# Redesigning a minibinder against a Weeksellaceae phage-domain protein

The target is a conserved phage C-terminal domain-containing protein from Weeksellaceae.

Target sequence: MSTEEIITPELEILQFFNEVTGRRARPIKSNLITIKARLKEGFTIEEIKKAIIVKTIQWKNDPQWSKHLCIETIFRPKKLEKYVNEALAAEQNPEQYRKYYEQFNKAQRSTADDLSDIAAMYGD

Starting binder: MSKSEKLARMIKVLEGFLEEEKQEAKETGSPEDKNFVRLLELFIRVLREEKERAEAEEAAAAGGGGSQ

The two are predicted to dock like this:
Amino acid sequence: MSTEEIITPELEILQFFNEVTGRRARPIKSNLITIKARLKEGFTIEEIKKAIIVKTIQWKNDPQWSKHLCIETIFRPKKLEKYVNEALAAEQNPEQYRKYYEQFNKAQRSTADDLSDIAAMYGD
Amino acid sequence: MSKSEKLARMIKVLEGFLEEEKQEAKETGSPEDKNFVRLLELFIRVLREEKERAEAEEAAAAGGGGSQ
Repeated sequence: MSTEEIITPELEILQFFNEVTGRRARPIKSNLITIKARLKEGFTIEEIKKAIIVKTIQWKNDPQWSKHLCIETIFRPKKLEKYVNEALAAEQNPEQYRKYYEQFNKAQRSTADDLSDIAAMYGD
Repeated sequence: MSKSEKLARMIKVLEGFLEEEKQEAKETGSPEDKNFVRLLELFIRVLREEKERAEAEEAAAAGGGGSQ
């Protein structure tokens, strides 16, 4: 099957989401319709991709927020606008990316230590 | 300043940061540092695609809007 003939903008975005987040969101009707609706509202493909990347940096390694890194949450209408605006502000302030690096690496290392400590605390 | 020129400046700054992060990932060997480098590379790729689109739009506007 040639992928060149059937890649719609919403499928391209879903594939990008999985590539960036490492999730396995399926190309089912509900996911694609949700993404397509956001495109019809005027969000560009580039804005959406930027928001996906920034949210991944902020949430993927955060034990409280990692679960929200999914199509249903990211693409809620009022939420996506907030995330896009946040990403656009970050690209105009590159020092924000040094802060993102710190958050991404500190959360990941702390998460491993915290889980080990929590398991020891609650281990029977 | 045009959209493409703003994007070019942002890309240049982020490419400098990317080189710093690539060096850090090489020194640590950390999968986490490699993942951050990958995410930053993807963001720069999106900006480059956006810049190319902006250049095409500006070229079309200059040809059509300038008068033709």

All structures and binding effects here are computed, and only experiments could confirm them.

## E to M at position 32, F to V at 36, F to E at 43, R to L at 53

What do these substitutions in the binder's second helix do? They bring a large predicted loss, with no reliable placement on the target. The binder's F36 and F43 had covered nonpolar target residues, including I57 and I53, so shrinking one and charging the other may be responsible.

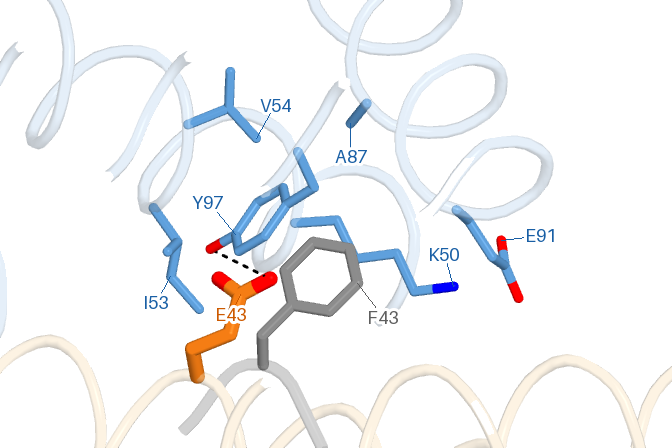
F to E at position 43 near the target's I53, E91 and Y97, with the old side chain gray, the new one orange and target residues blue. Here and below, any dashes link polar atoms that lie close in one sampled model; the text follows the consensus of the predictions, so the two can differ.

## L to I at position 40

Does moving a side-chain branch in the second helix matter? It gives a predicted gain, making this the best design so far. Both residues touch the target's Y97, but the binder's F17 now reaches target P94, and its E21 trades target Y101 for a salt bridge with R98. Isoleucine may seat the helices differently.

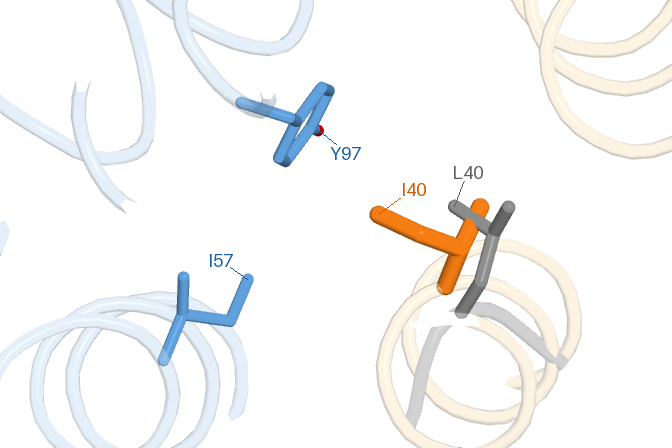
L to I at position 40, beside the target's I57 and Y97.

## L to E at position 14, N to Q at 35, L to Y at 39, R to L at 45

How does this step across both helices fare? The predicted loss is large, and the binding geometry becomes uncertain. Possible causes include placing a charge where L14 met the target's P94 and Y97, and removing the salt bridge to target E19.

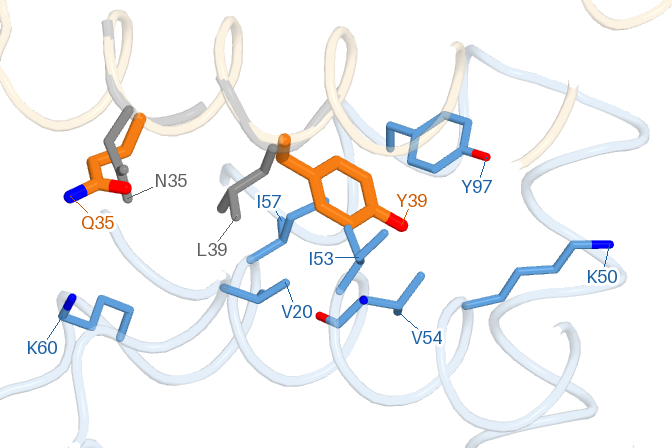
L to Y at position 39 and N to Q at 35, overlaid on the earlier pose near the target's V20, I57 and K60.

## M to N at position 10, F to A at 36

What follows from a smaller residue in each helix? A predicted loss. The binder's N10 adds a hydrogen bond to target E91, but A36 touches only target F104, where phenylalanine met I57, Y97 and Y101. The missing ring is a plausible cause, though it is not tested alone.

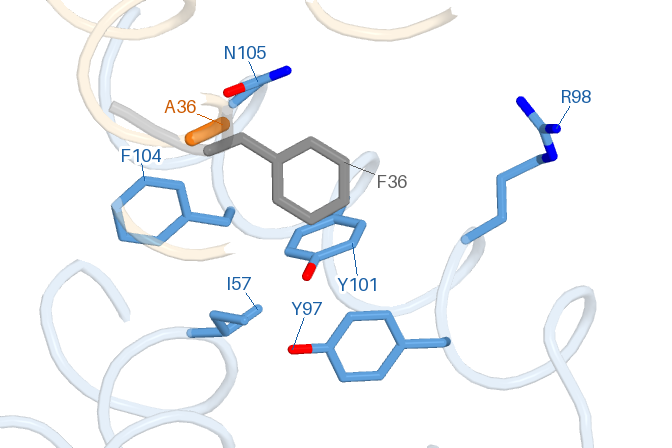
F to A at position 36, with the target's I57, Y97, Y101 and F104.

## L to K at position 39

Can lysine replace this second-helix leucine? The result is a large predicted loss, without a dependable model of the complex. Leucine rested against the target's T56 and I57, where burying a charge is probably costly.

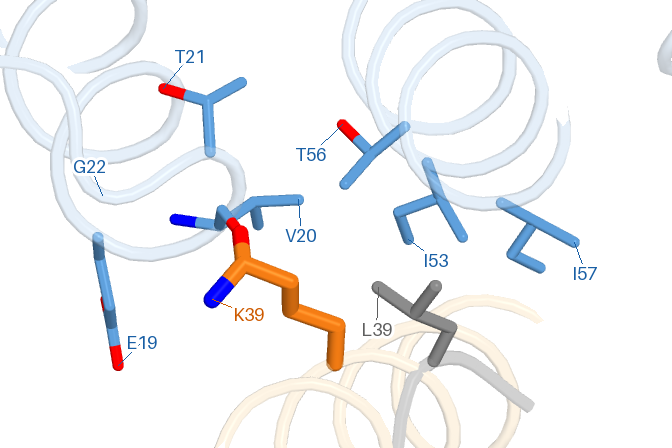
L to K at position 39, near the target's V20, T56 and I57.

## E to R at position 21, I to S at 40, R to K at 45, E to P at 50

Where does this combination lead? To a large predicted loss, with no clear docking arrangement. The binder gives up the acidic partners of target R98 and K50, along with a nonpolar contact to Y97. Proline may also distort the second helix.

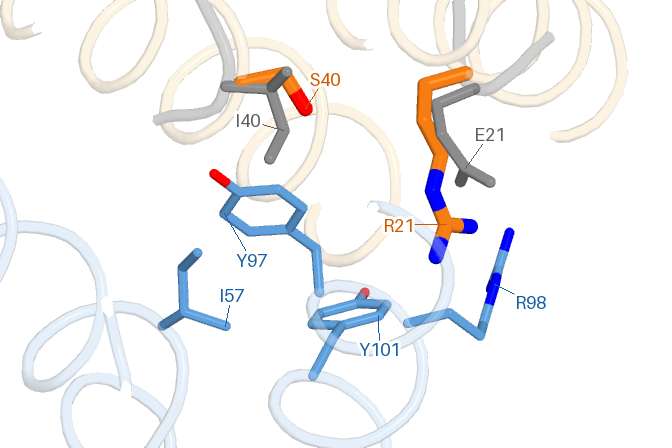
E to R at position 21 and I to S at 40, overlaid on the earlier pose near the target's Y97 and R98.

## V to L at position 46

What does one extra carbon do here in the second helix? It causes a large predicted loss. Valine nestles among the target's F16, E46, K49 and K50, whereas leucine leaves F16 and E46 for I53. The salt bridge from binder E49 to target K49 also disappears, suggesting a tight site.

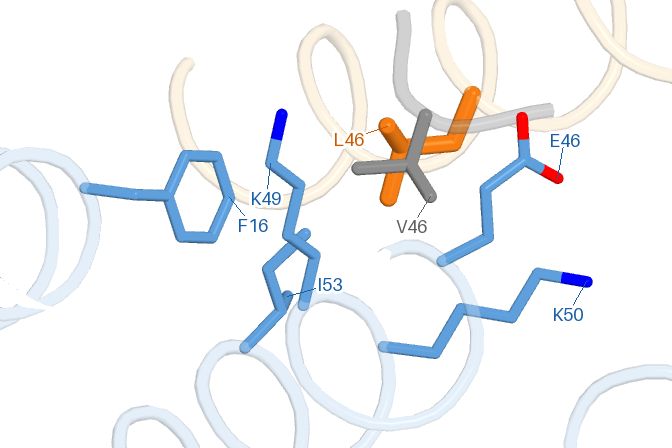
V to L at position 46, among the target's F16, E46, K49, K50 and I53.

## M to N at position 10, E to K at 32, L to Y at 39, L to T at 47

How do two previously tried substitutions behave in new company? This step yields a predicted gain, and all four carry forward. The binder's Y39 reaches target V20 while keeping T56 and I57, and its N10 hydrogen-bonds to target E91. Binder K32 rests on target Y101, while T47 stays peripheral.

No single change can take the credit. Still, N10 and Y39 both appeared in losing combinations, so a group's result need not apply to each member.

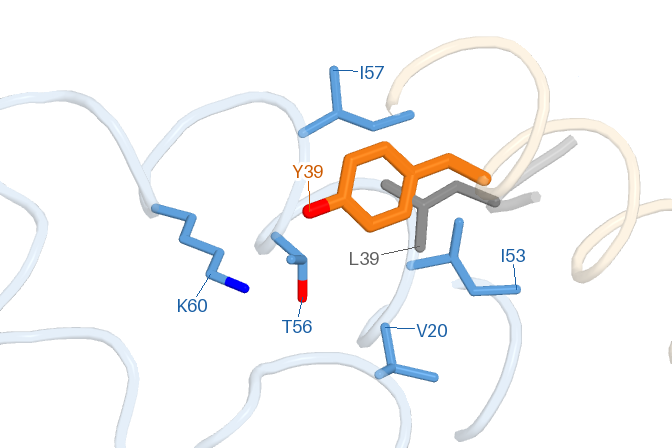
L to Y at position 39, beside the target's V20, T56 and I57.

## E to R at position 24, K to Q at 32

What happens when charges change near the turn between the helices? A gain is predicted, and this becomes the best design so far. The binder's Q32 keeps contact with target Y101 and adds a backbone hydrogen bond, which may help. Its R24 lies near the similarly charged target R98, so the contacts explain no benefit there.

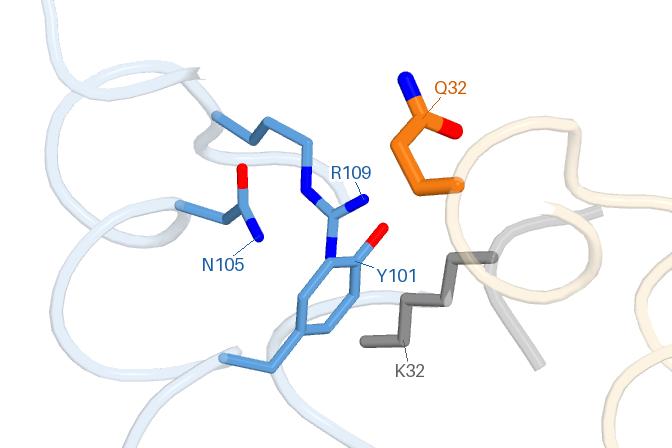
K to Q at position 32, near the target's Y101, N105 and R109.

## V to M at position 46

Does a flexible side chain suit this position? Methionine produces a large predicted loss. Like leucine, it loses the target's F16 and E46, and the neighboring salt bridge to target K49 breaks. New contacts elsewhere with target Y100 and F104 do not compensate, strengthening the case for compact valine.

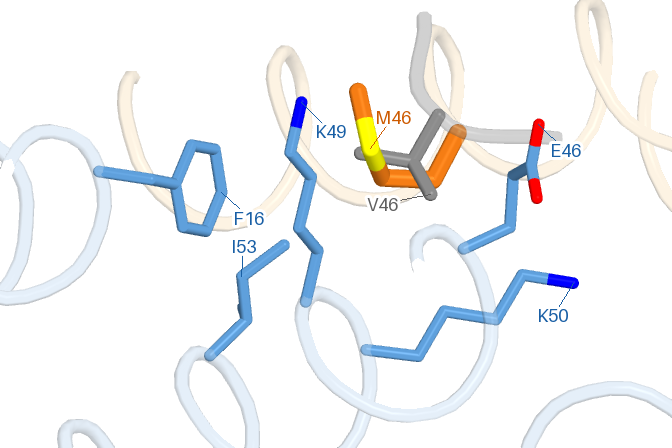
V to M at position 46, among the target's F16, E46, K49 and K50.

## Q to K at position 32, N to E at 35

What do two new charges in the second helix achieve? Predicted binding is essentially unchanged, and neither is kept. The binder's E35 pairs with target K60 and both new residues touch target F104, but position 32 loses its hold on target Y101. These effects may cancel.

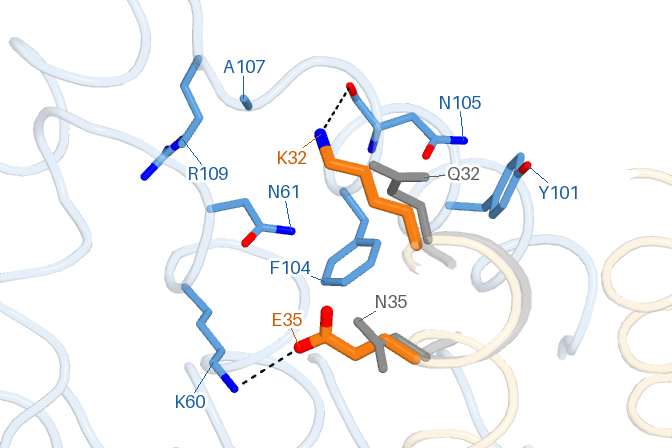
Q to K at position 32 and N to E at 35, with the target's K60, Y101 and F104.

## N to M at position 10, Q to S at 32, R to I at 53, A to D at 56

How do these scattered substitutions add up? They amount to a large predicted loss. Hydrogen bonds to the target's E91 and Y101 vanish, as does the salt bridge to its E46, while binder D56 finds no steady partner. The missing polar links probably matter collectively.

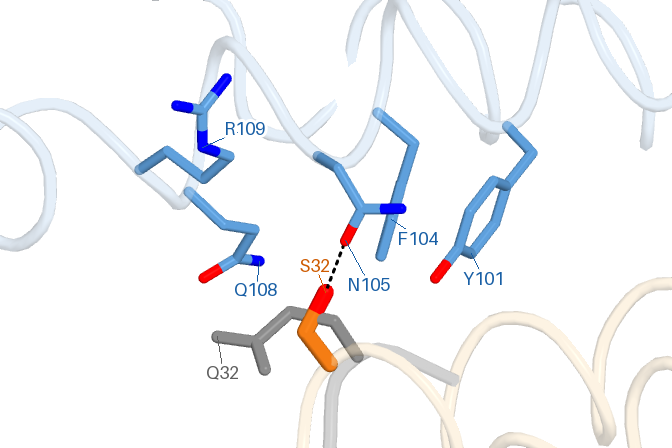
Q to S at position 32, near the target's Y101 and N105.

## N to Q at position 10, Q to V at 32, E to N at 49, E to D at 50

What comes of this mostly polar set? Predicted binding suffers a large loss. The binder's Q10 still hydrogen-bonds to target E91, through that residue's backbone, but V32 has no stable contact. The shorter N49 and D50 lose the salt bridges to target K49 and K50, suggesting that reach matters alongside charge.

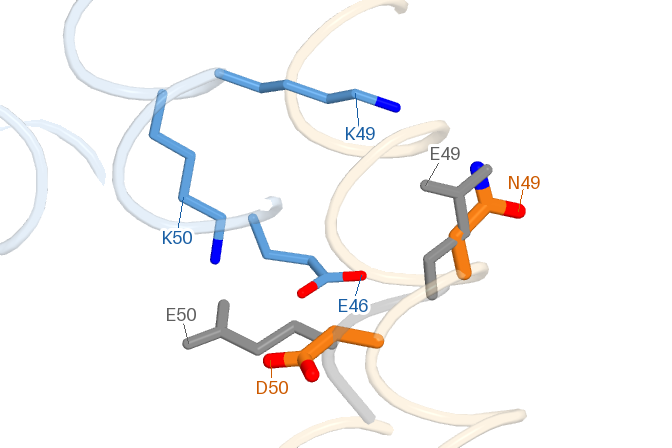
E to D at position 50 and E to N at 49, beside the target's E46, K49 and K50.

## N to R at position 10, E to D at 50

How does a long base fare alongside a shorter acid? The pair gives a large predicted loss, even though binder R10 forms a salt bridge with target E91 and D50 keeps one with target K50. As in the previous step, D50 sits near the target's acidic E46. Repulsion there, or arginine's bulk, could contribute.

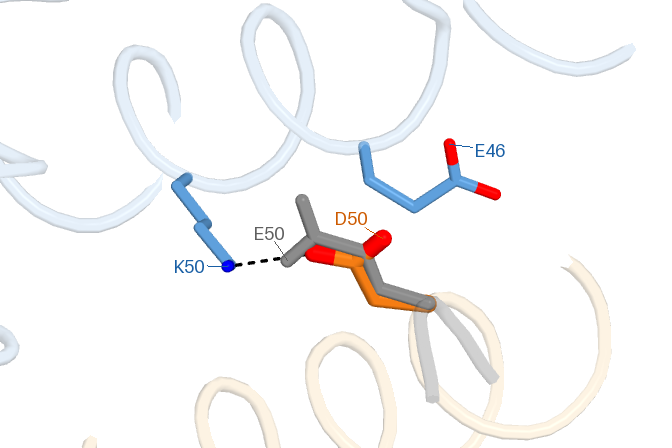
E to D at position 50, with the target's E46 and K50.

## L to H at position 7, E to W at 21, R to W at 24, Y to E at 39

What if the first helix takes on rings and the second an acid? A large loss is predicted, and the binder cannot be placed with confidence. The acidic partner of target R98 is gone, and position 39 again carries a charge, probably ill suited to the target's V20, T56 and I57.

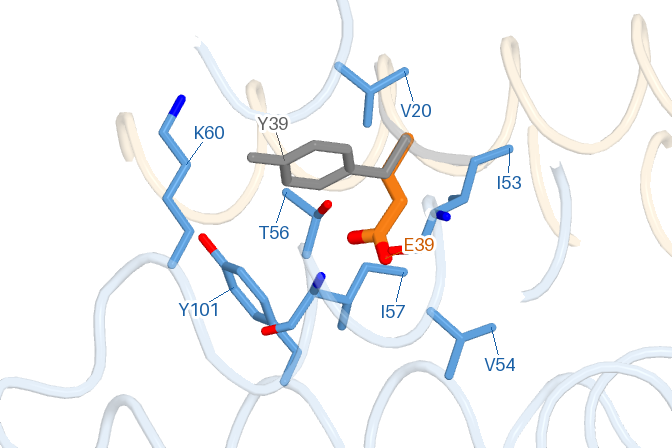
Y to E at position 39, overlaid on the earlier pose near the target's V20, T56 and I57.

## Y to W at position 39, R to M at 53

Does a more hydrophobic second helix help? Here it means a predicted loss. Tryptophan keeps the target's T56 and I57 but exchanges V20 for K60, while methionine touches target E46 without arginine's salt bridge. Either change could be responsible.

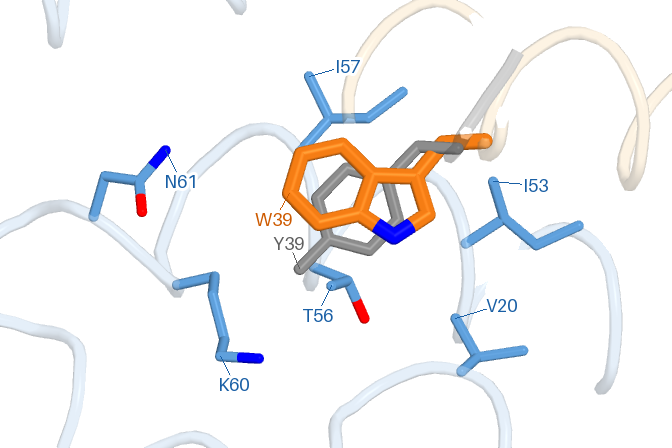
Y to W at position 39, near the target's V20, T56, I57 and K60.

## The resulting design

The best design overall carries N10, R24, Q32, Y39, I40 and T47, for a large predicted gain over the start.

Final binder: MSKSEKLARNIKVLEGFLEEEKQRAKETGSPQDKNFVRYIELFIRVTREEKERAEAEEAAAAGGGGSQ

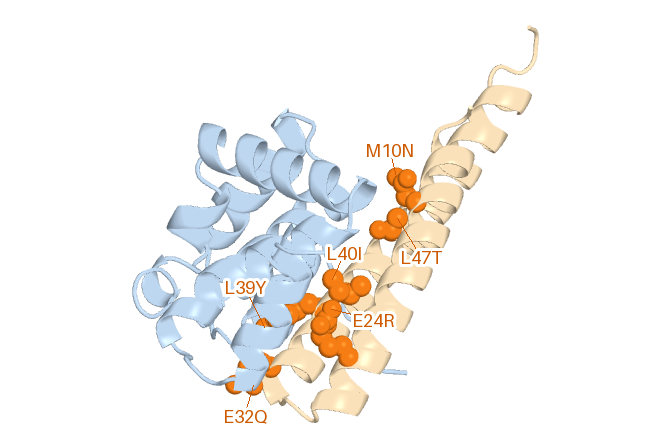
The final complex, with the target pale blue, the binder pale orange and side chains that differ from the start as orange spheres.

The predictions favor an aromatic and aliphatic core on the binder's second helix. F36, Y39, I40 and F43 together cover the target's V20, I53, I57, Y97 and Y101, while compact V46 fits beside target F16. From the first helix, V13, L14 and F17 gather around target P94. Single substitutions give the clearest evidence, favoring isoleucine over leucine at 40, valine over longer residues at 46, and leucine over lysine at 39.

Around this core, the favored design has amides at 10 and 32 for hydrogen bonds to the target's E91 and Y101. Its glutamates at 21, 49 and 50 pair with target R98, K49 and K50, and its R53 pairs with target E46. These preferences are less certain because they come from combined substitutions.

The predictions argue against charges in the core and longer side chains at 46 and, more tentatively, against small residues at 36, aspartate or proline at 50, and nonpolar replacements at 53.